Helical Recognition of a Mixed Acidic and Aromatic Surface on a DNA Polymerase Beta Subunit

The target was the DNA polymerase beta subunit of Thioalkalivibrio nitratireducens, possibly a single domain of it: MRNASTIDPHTRSALAAFEPLVRKRYGAHFAGMVLFGSRARGDHRPDSDADVAIFIDATDDPIREQMDIAEDAYQVFLDTGVLIQPWVFTGRPDAPCASPAEGLLNAVEEEGLLF
The binder was a minibinder of 94 residues, and its starting sequence was: NEKQIKKLIKELEAGIKKLEKAVDDDKNLDDLLKAAKKLVLKYIVIMMLGEDGDEELIKKAEKLRKKLIKIARKILKRRKKKKAAAKKKKKKKK

Predicted complex (target, then binder):
Amino acid sequence: MRNASTIDPHTRSALAAFEPLVRKRYGAHFAGMVLFGSRARGDHRPDSDADVAIFIDATDDPIREQMDIAEDAYQVFLDTGVLIQPWVFTGRPDAPCASPAEGLLNAVEEEGLLF
Amino acid sequence: NEKQIKKLIKELEAGIKKLEKAVDDDKNLDDLLKAAKKLVLKYIVIMMLGEDGDEELIKKAEKLRKKLIKIARKILKRRKKKKAAAKKKKKKKK
Repeated sequence: MRNASTIDPHTRSALAAFEPLVRKRYGAHFAGMVLFGSRARGDHRPDSDADVAIFIDATDDPIREQMDIAEDAYQVFLDTGVLIQPWVFTGRPDAPCASPAEGLLNAVEEEGLLF
Repeated sequence: NEKQIKKLIKELEAGIKKLEKAVDDDKNLDDLLKAAKKLVLKYIVIMMLGEDGDEELIKKAEKLRKKLIKIARKILKRRKKKKAAAKKKKKKKK
């Protein structure tokens, strides 16, 4: 996984706004946050989503989490103009557990920038 | 689950058309912002649910996203302009 220092200023601003919201939501259950996709590769367009993998140690209400984290992503869009597309995984960034988006885990490993 | 994603995409498309008309009709800004928020949240959830879905459905959702974000930014720009105009009027009063 690469270092975040290579990310453009607009994406960095959005992630800086998003990270505190995610940490507040999950507290001690928060295990990591990884930027991937076009903004991590650097081939994005100005209106591209910022794909962000969020790792938590467990969940028993994934629908509630999808709705709640979408609220956080919307707030970042209001504040920065960048829309974050969140993806929730269980486990840690270096040892993910089962998730509904297992195919996406390969992209996170290949392209991911850890925060 | 593909069935749910198809339904949500249809709802998203219909909602975007209604929002676009409401923006053209110069509806109340607070109502426009609430409607835009609801649709953006729906898009985010569609993409989270649709990771394993049909590529054509995902491409359709991404097309709708582009239109939705343009409309949402237009609404936010109108709000910013309205706030700036109100601030100018306050500054001119003594």

Every structure and every verdict on binding given here was computed, and none was measured. The target's site combined greasy and aromatic side chains (Met67, Tyr74, Phe77, Leu78, Leu83, Trp87) with acidic ones (Asp47, Asp49, Glu71) and the polar Gln66 and Gln85. In the starting model, helix 2 of the binder supplied Lys37, Val40, Leu41, Tyr43, Ile44, Met47 and Met48, and helix 3 supplied Arg65, Ile69, Ala72, Arg73 and Leu76. Lys37 formed a salt bridge with Glu71 and Arg65 formed one with Asp49, while most of the others made nonpolar contacts. Substitutions were tried in rounds, each judged against the working design, the best found so far.

Round one made the substitutions R73N + R79Y in helix 3. Arg73 had hydrogen-bonded through its side chain to the backbone of target Gly81, and Arg79 had no steady contact. It seems that the R73N + R79Y variant binds the target more strongly than the starting design, as predicted, and it became the working design. Asn73 only skimmed Phe77 and Tyr79 touched nothing steadily, so the contacts do not explain the gain.

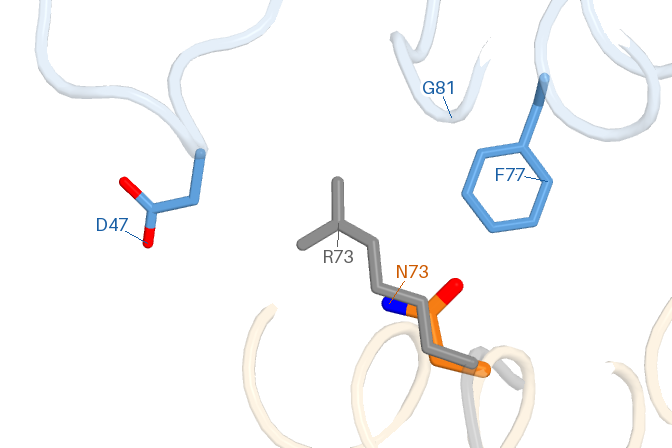
R73N on the binder near target residues Asp47, Phe77 and Gly81, with the old side chain in gray, the new one in orange and the target in blue. Each close-up shows one of several predicted models, with close polar atoms joined by dashes; the description keeps to bonds found in a majority of the models.

Round two combined L41A + M47H, both in helix 2. Leu41 had packed against Ala70 and Glu71, and Met47 against Gln85. L41A + M47H was predicted to yield a binder that, compared to the working design, grips the target far less firmly. The model gave no reliable placement, so no new contacts can be described. Both changes cut nonpolar surface, a plausible but unseparated cause.

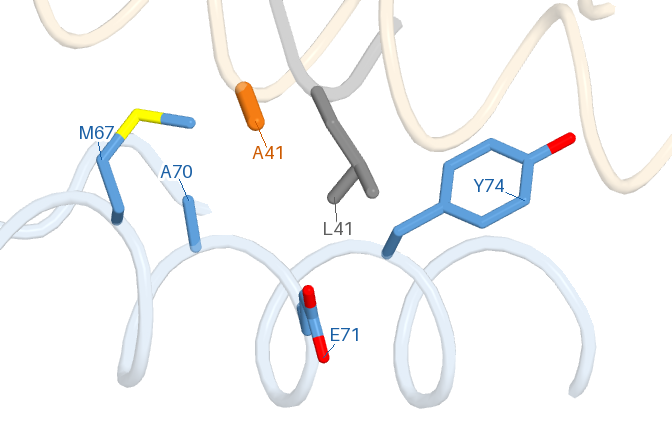
L41A on the binder, with target residues Met67, Ala70, Glu71 and Tyr74.

Round three brought Q4Y + K34E + I44T. Gln4 and Lys34 had no steady contacts. Ile44 had packed on Ala70, Leu83 and Pro86, and its backbone had hydrogen-bonded to Gln85. Introducing Q4Y + K34E + I44T into the binder was predicted to keep its affinity for the target about the same, and the working design stood. The pose shifted: Thr44 lay on Gln66 and Ala70 and hydrogen-bonded to Gln85, while Lys37 lost its salt bridge with Glu71. The polar bond from Thr44 may have offset some of the lost nonpolar contact.

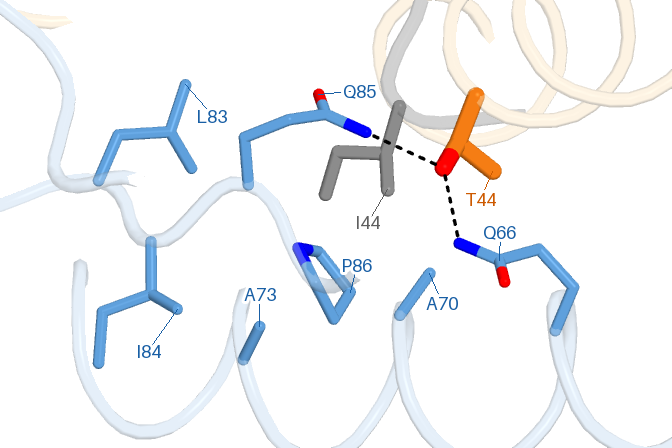
I44T on the binder, with target residues Gln66, Ala70, Ala73, Leu83, Ile84, Gln85 and Pro86.

Round four paired K27E, in a loop, with R65H, in helix 3. Lys27 had touched nothing steadily. Arg65 had hydrogen-bonded to the backbone of Asp47 and formed a salt bridge with Asp49. It seems, from the prediction, that the K27E + R65H variant binds the target less strongly than the working design, which was retained. His65 kept a hydrogen bond to Asp49, Glu27 made no contact, and Ile44 lost its backbone hydrogen bond to Gln85. That last loss may have contributed.

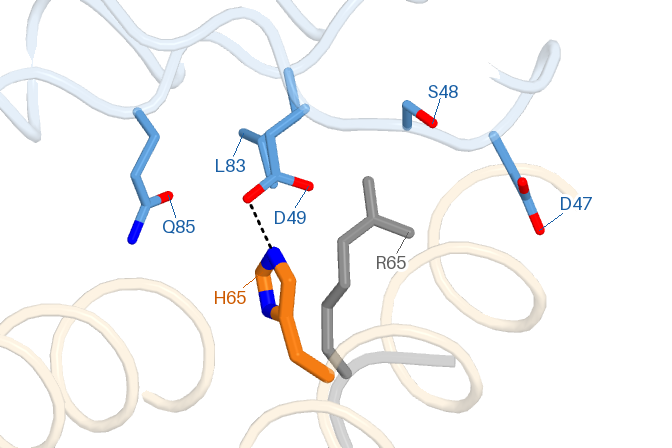
R65H on the binder, with target residues Asp47, Ser48, Asp49, Leu83 and Gln85.

Round five tried R65H again, now with E51G. Loop residue Glu51 had packed on Ala101 and Leu104, and Arg65 had its links to Asp47 and Asp49. E51G + R65H was predicted to yield a binder that grips the target about as firmly as the working design, which was kept. Gly51 came only faintly near Trp87, while His65 packed on Asp49 and hydrogen-bonded to it. Histidine's polar ring may partly stand in for arginine here.

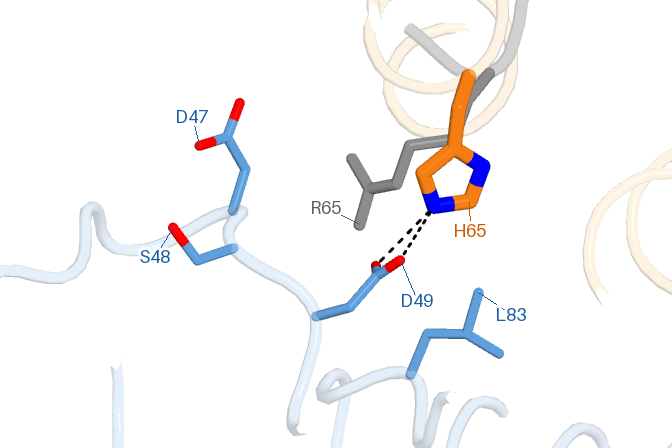
R65H on the binder, with target residues Asp47, Ser48, Asp49 and Leu83.

Round six joined K37P in helix 2 to I69T in helix 3. Lys37 had paired with Glu71 and packed on Tyr74; Ile69 had packed on Phe77. Introducing K37P + I69T into the binder was predicted to lower its affinity for the target greatly, so the working design stayed. In a different pose, Pro37 still met Tyr74 and Thr69 hydrogen-bonded to Asp49. Proline carries no charge to answer Glu71 and tends to disrupt helices, which may explain part of the loss.

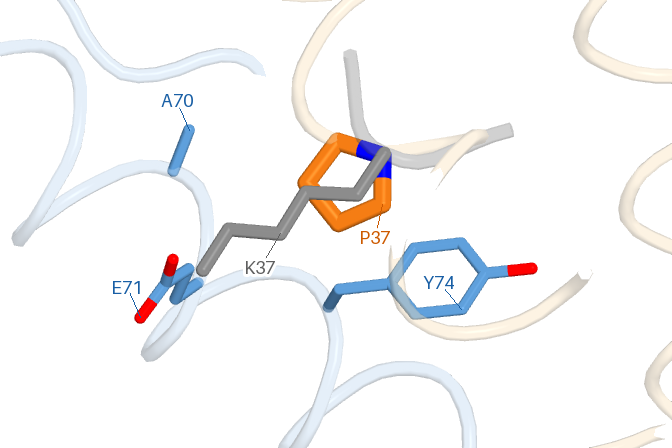
K37P on the binder, the old binder laid onto the new pose, with target residues Ala70, Glu71 and Tyr74.

Round seven placed V40I + L41H + M48A along helix 2. Val40 had packed on Tyr74, Leu41 on Ala70 and Glu71, and Met48 on Gln66 and Pro86. It seems that the V40I + L41H + M48A variant would bind the target far less strongly than the working design, which was not replaced. Ile40 reached Tyr74 and Phe77, and His41 kept its neighbors and added a hydrogen bond to Glu71, but Ala48 retained only Gln66. The shorter side chain at 48 and the more polar one at 41 may both have cost nonpolar contact.

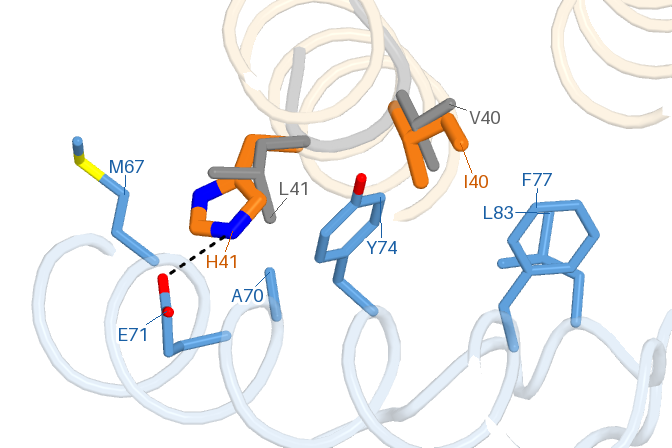
V40I and L41H on the binder, with target residues Met67, Ala70, Glu71, Tyr74, Phe77 and Leu83.

Round eight made Y43H + L49I + A72M. Tyr43 had hydrogen-bonded to Asp49 and packed on Leu83, Leu49 had lightly met Gln66, and Ala72 had packed on Phe77. Y43H + L49I + A72M was predicted to yield a binder that grips the target less firmly than the working design, which remained in place. His43 merely brushed Gln85 and Ile49 did the same to Ile63, whereas Met72 covered Tyr74, Phe77 and Leu83. The pose shifted, perhaps because methionine is so much larger than alanine.

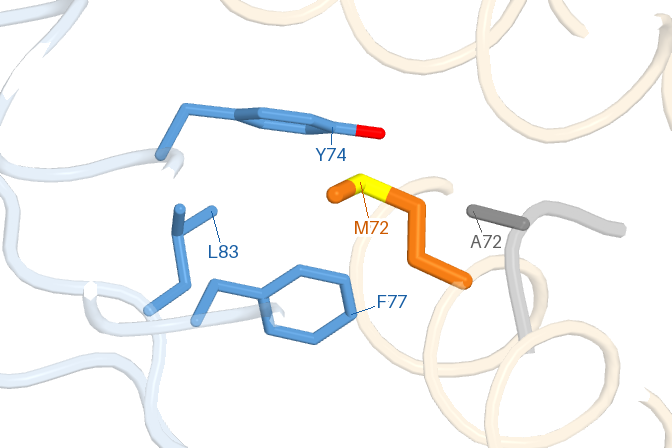
A72M on the binder, with target residues Tyr74, Phe77 and Leu83.

Round nine introduced V40T + A72K + N73E. Val40 had packed on Tyr74 and Ala72 on Phe77, while Asn73 had made only slight contact with Phe77. Introducing V40T + A72K + N73E into the binder was predicted to lower its affinity for the target severely, and the working design held. No trustworthy pose emerged. A charged lysine in place of the alanine facing Phe77 is one possible cause, though the round cannot isolate it.

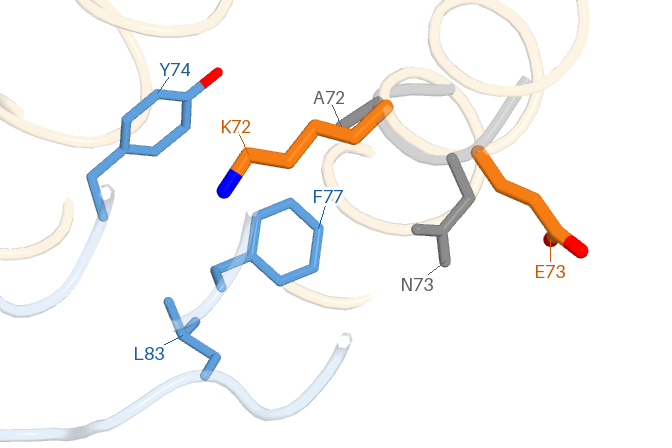
A72K and N73E on the binder, laid onto the earlier design's pose, with target residues Tyr74, Phe77 and Leu83.

Round ten combined I44T + V45M + L49N in helix 2. Ile44 had packed on Ala70, Leu83 and Pro86, with its backbone bonded to Gln85; Val45 had packed on Met67; Leu49 had only grazed Gln66. It seems, by prediction, that the I44T + V45M + L49N variant binds the target more strongly than the working design, and it took that place. Thr44 packed on Gln66 and Trp87 and hydrogen-bonded to Gln85, Met45 lay on Ile63 and Gln66, and Asn49 had no steady partner. As the pose moved, Leu41 settled on Gln66 and Met67. Methionine's greater length may have helped, but the gain belongs to the set.

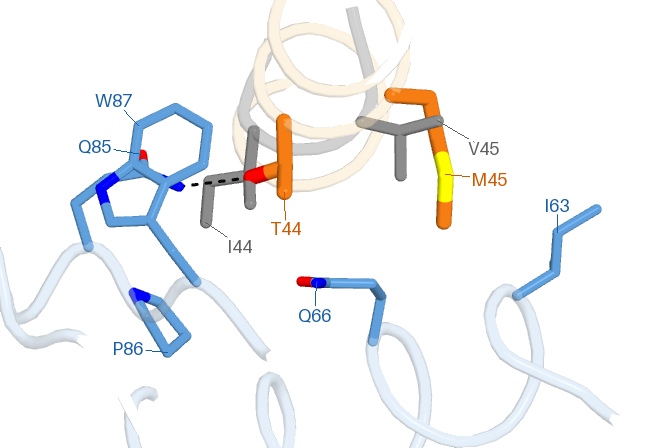
I44T and V45M on the binder, the old binder laid onto the new pose, with target residues Ile63, Gln66, Gln85, Pro86 and Trp87.

Round eleven tested L33T + I69L. Leu33 had packed on Tyr74, and Ile69 on Asp49 and Leu83. L33T + I69L was predicted to yield a binder that grips the target less firmly than the working design, which was kept. Thr33 still met Tyr74, and Leu69 packed on Ser48 and Leu83. However, the side chains of Asn73 and Lys80 lost hydrogen bonds to the backbones of Asp47 and Leu78, a likely part of the cost.

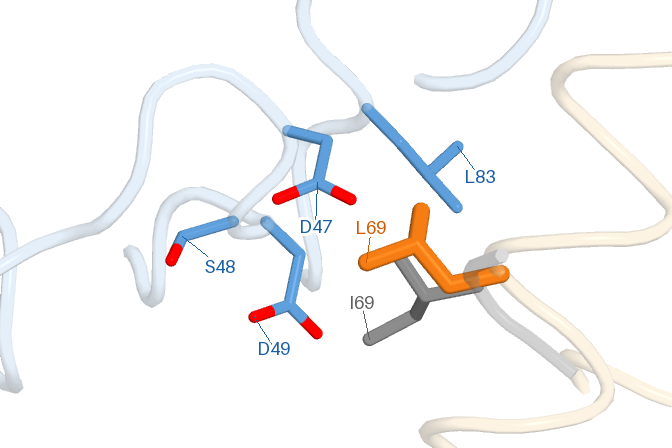
I69L on the binder, with target residues Asp47, Ser48, Asp49 and Leu83.

Round twelve made L33P + L41Q + L76F. Leu33 had packed on Tyr74, Leu41 on Gln66 and Met67, and Leu76 on Phe77 and Leu78. Introducing L33P + L41Q + L76F into the binder was predicted to lower its affinity for the target markedly, leaving the working design unchanged. Pro33 kept Tyr74 and gained a backbone hydrogen bond to it, Gln41 hydrogen-bonded to the backbone of Met67 and packed on Ala70, and Phe76 extended to Thr80 and Gly81. Swapping greasy Leu41 for a polar side chain may have outweighed these additions.

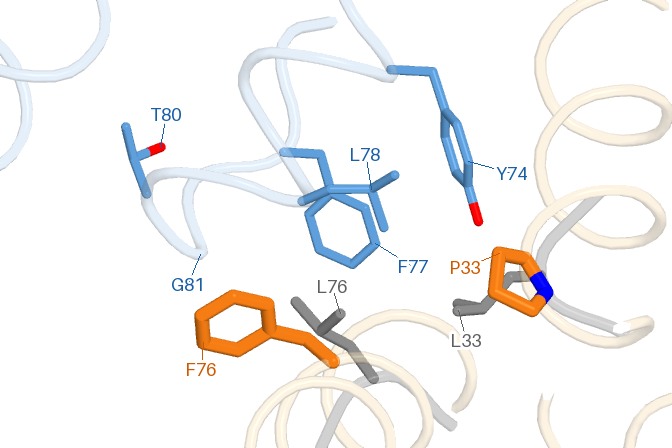
L33P and L76F on the binder, with target residues Tyr74, Phe77, Leu78, Thr80 and Gly81.

Round thirteen brought V40I + T44S + I69M. Val40 had sat lightly by Leu83 and Gln85, Thr44 had packed on Gln66 and Trp87 with a hydrogen bond to Gln85, and Ile69 had packed on Asp49 and Leu83. It seems that the V40I + T44S + I69M variant would bind the target far less strongly than the working design, which stayed. Ile40 packed on Tyr74 and Leu83, and Met69 on Phe77 and Leu83, but Ser44 made only faint contact with Ala70 and Gln85. Serine lacks threonine's methyl group, which may have mattered beside Trp87.

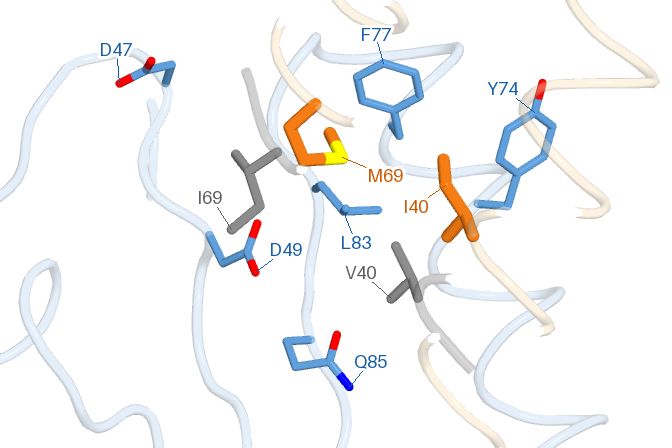
V40I and I69M on the binder, with target residues Asp47, Asp49, Tyr74, Phe77, Leu83 and Gln85.

Round fourteen exchanged lysine for arginine twice, as K37R + K80R. Lys37 had bridged to Glu71 and packed on Tyr74, and the side chain of Lys80 had hydrogen-bonded to the backbone of Leu78. K37R + K80R was predicted to yield a binder that grips the target less firmly than the working design, which was retained. Arg37 preserved the salt bridge and the Tyr74 contact, but Arg80 only hovered near Leu78 through Gly81. The missing hydrogen bond at 80 is the likelier cause.

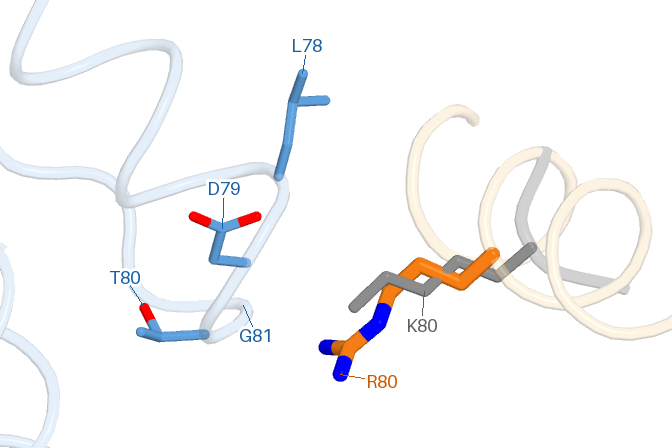
K80R on the binder, with target residues Leu78, Asp79, Thr80 and Gly81.

Round fifteen combined V40A + R65I + A72N. Val40 had touched Leu83 and Gln85 lightly, Arg65 had formed salt bridges with Asp49 and Asp51, and Ala72 had packed on Phe77. Introducing V40A + R65I + A72N into the binder was predicted to lower its affinity for the target sharply, and the working design stood. Ala40 made no steady contact and Ile65 little with Asp49, though Asn72 kept Phe77 and hydrogen-bonded to Tyr74. Isoleucine cannot answer the aspartates' charge, a probable factor.

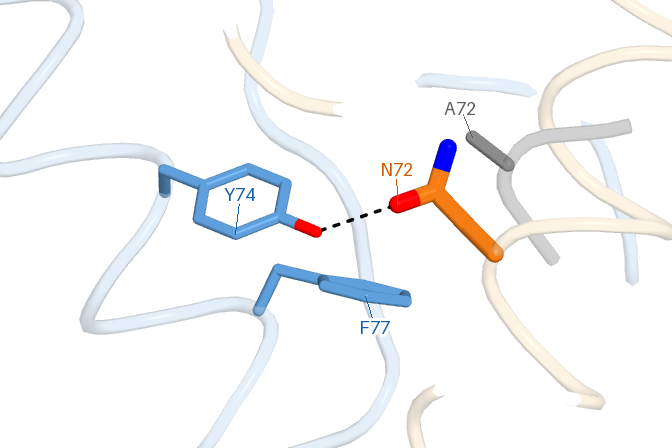
A72N on the binder, with target residues Tyr74 and Phe77.

Round sixteen paired V40L with E51Y. Val40 had lain lightly against Leu83 and Gln85, and Glu51 against Pro100. It seems, again by prediction, that the V40L + E51Y variant binds the target less strongly than the working design, which was kept. Leu40 packed on Leu83 and Tyr51 found no steady partner. Asp52 gained hydrogen bonds to the backbones of Glu102 and Gly103, but Lys80 lost its bond to the backbone of Leu78, which may have weighed more.

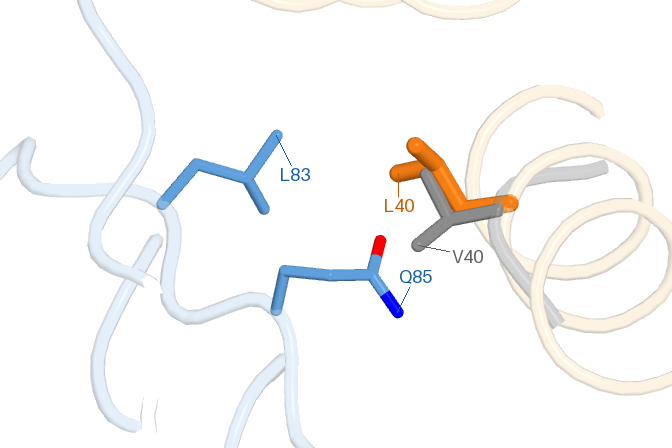
V40L on the binder, with target residues Leu83 and Gln85.

Round seventeen made L33A + Y43V + K80M. Leu33 had packed on Tyr74, Tyr43 on Gln85 and Trp87, and Lys80 had hydrogen-bonded to the backbone of Leu78. L33A + Y43V + K80M was predicted to yield a binder that grips the target far less firmly than the working design, which was not displaced. Ala33 and Val43 made no steady contacts, and Met80 packed on Leu78 without the hydrogen bond. The smaller side chains at 33 and 43 probably left the target's aromatic residues poorly covered.

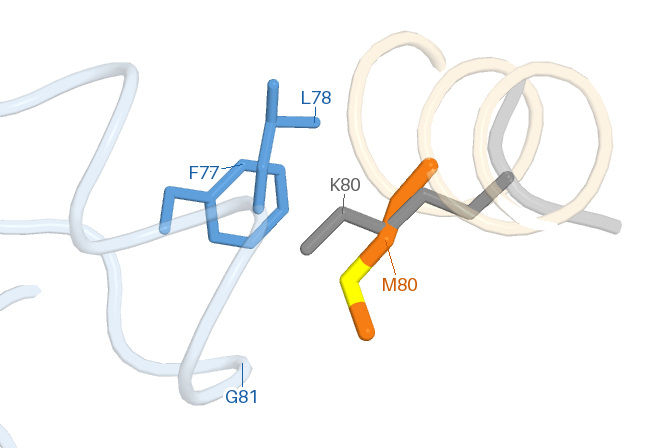
K80M on the binder, the old binder laid onto the new pose, with target residues Phe77, Leu78 and Gly81.

Round eighteen joined D54M, in a loop, to R65H + I69V in helix 3. Asp54 had no steady contact, Arg65 had bridged to Asp49 and Asp51, and Ile69 had packed on Asp49 and Leu83. Introducing D54M + R65H + I69V into the binder was predicted to raise its affinity for the target, and the variant became the working design. His65 hydrogen-bonded to Asp49 and Gln85, Val69 kept Asp49 but not Leu83, and Met54 remained without a partner. Histidine's link to both polar residues may have helped, though no single substitution can take the credit.

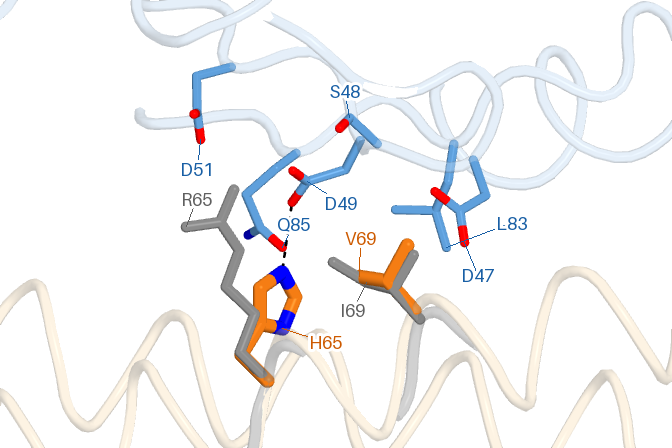
R65H and I69V on the binder, with target residues Asp47, Ser48, Asp49, Asp51, Leu83 and Gln85.

The best design overall was therefore the one from round eighteen, carrying R73N + R79Y + I44T + V45M + L49N + D54M + R65H + I69V, and it was predicted to bind far more strongly than the start: NEKQIKKLIKELEAGIKKLEKAVDDDKNLDDLLKAAKKLVLKYTMIMMNGEDGMEELIKKAEKLHKKLVKIANKILKRYKKKKAAAKKKKKKKK

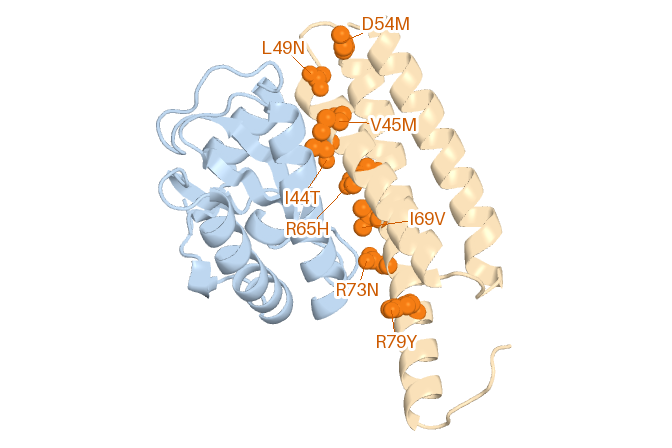
The whole final complex, with the target in pale blue, the binder in pale orange and the side chains that differ from the start as orange spheres.

Taken together, the predictions favor a binder whose helix 2 sets nonpolar side chains among a few well-placed polar ones. Leucine is favored at 33, against Tyr74, and at 41, against Gln66 and Met67; every replacement tried at either position belonged to a losing set. Tyr43 is favored beside Gln85 and Trp87, since histidine and valine there both came with losses. Position 44 suits threonine, which can hydrogen-bond to Gln85 and pack on Trp87, while methionines at 45, 47 and 48 supply flexible nonpolar cover.

Charge matters at the edges. Lys37 answers Glu71, and Lys80 reaches the backbone of Leu78; even arginine, tried at both together, was predicted to be worse. Position 65 needs a polar partner for Asp49. Arginine and histidine can both serve, but histidine's outcome varied with its companions, and isoleucine appeared only in a much weaker set. In helix 3, small Ala72 suits Phe77, valine at 69 belonged to the best set, and Asn73 can reach the backbone of Asp47.

The predictions advise against trimming or polarizing Leu41, putting proline into helix 2, and enlarging or charging position 72. Val40 is also best left alone, since larger, smaller and more polar replacements all fell in losing sets. Most of these substitutions were tried in company, so each remains a lead to be tested singly. One open question is Asp52, which lies close to the like-charged Glu102 in the final model and was never varied.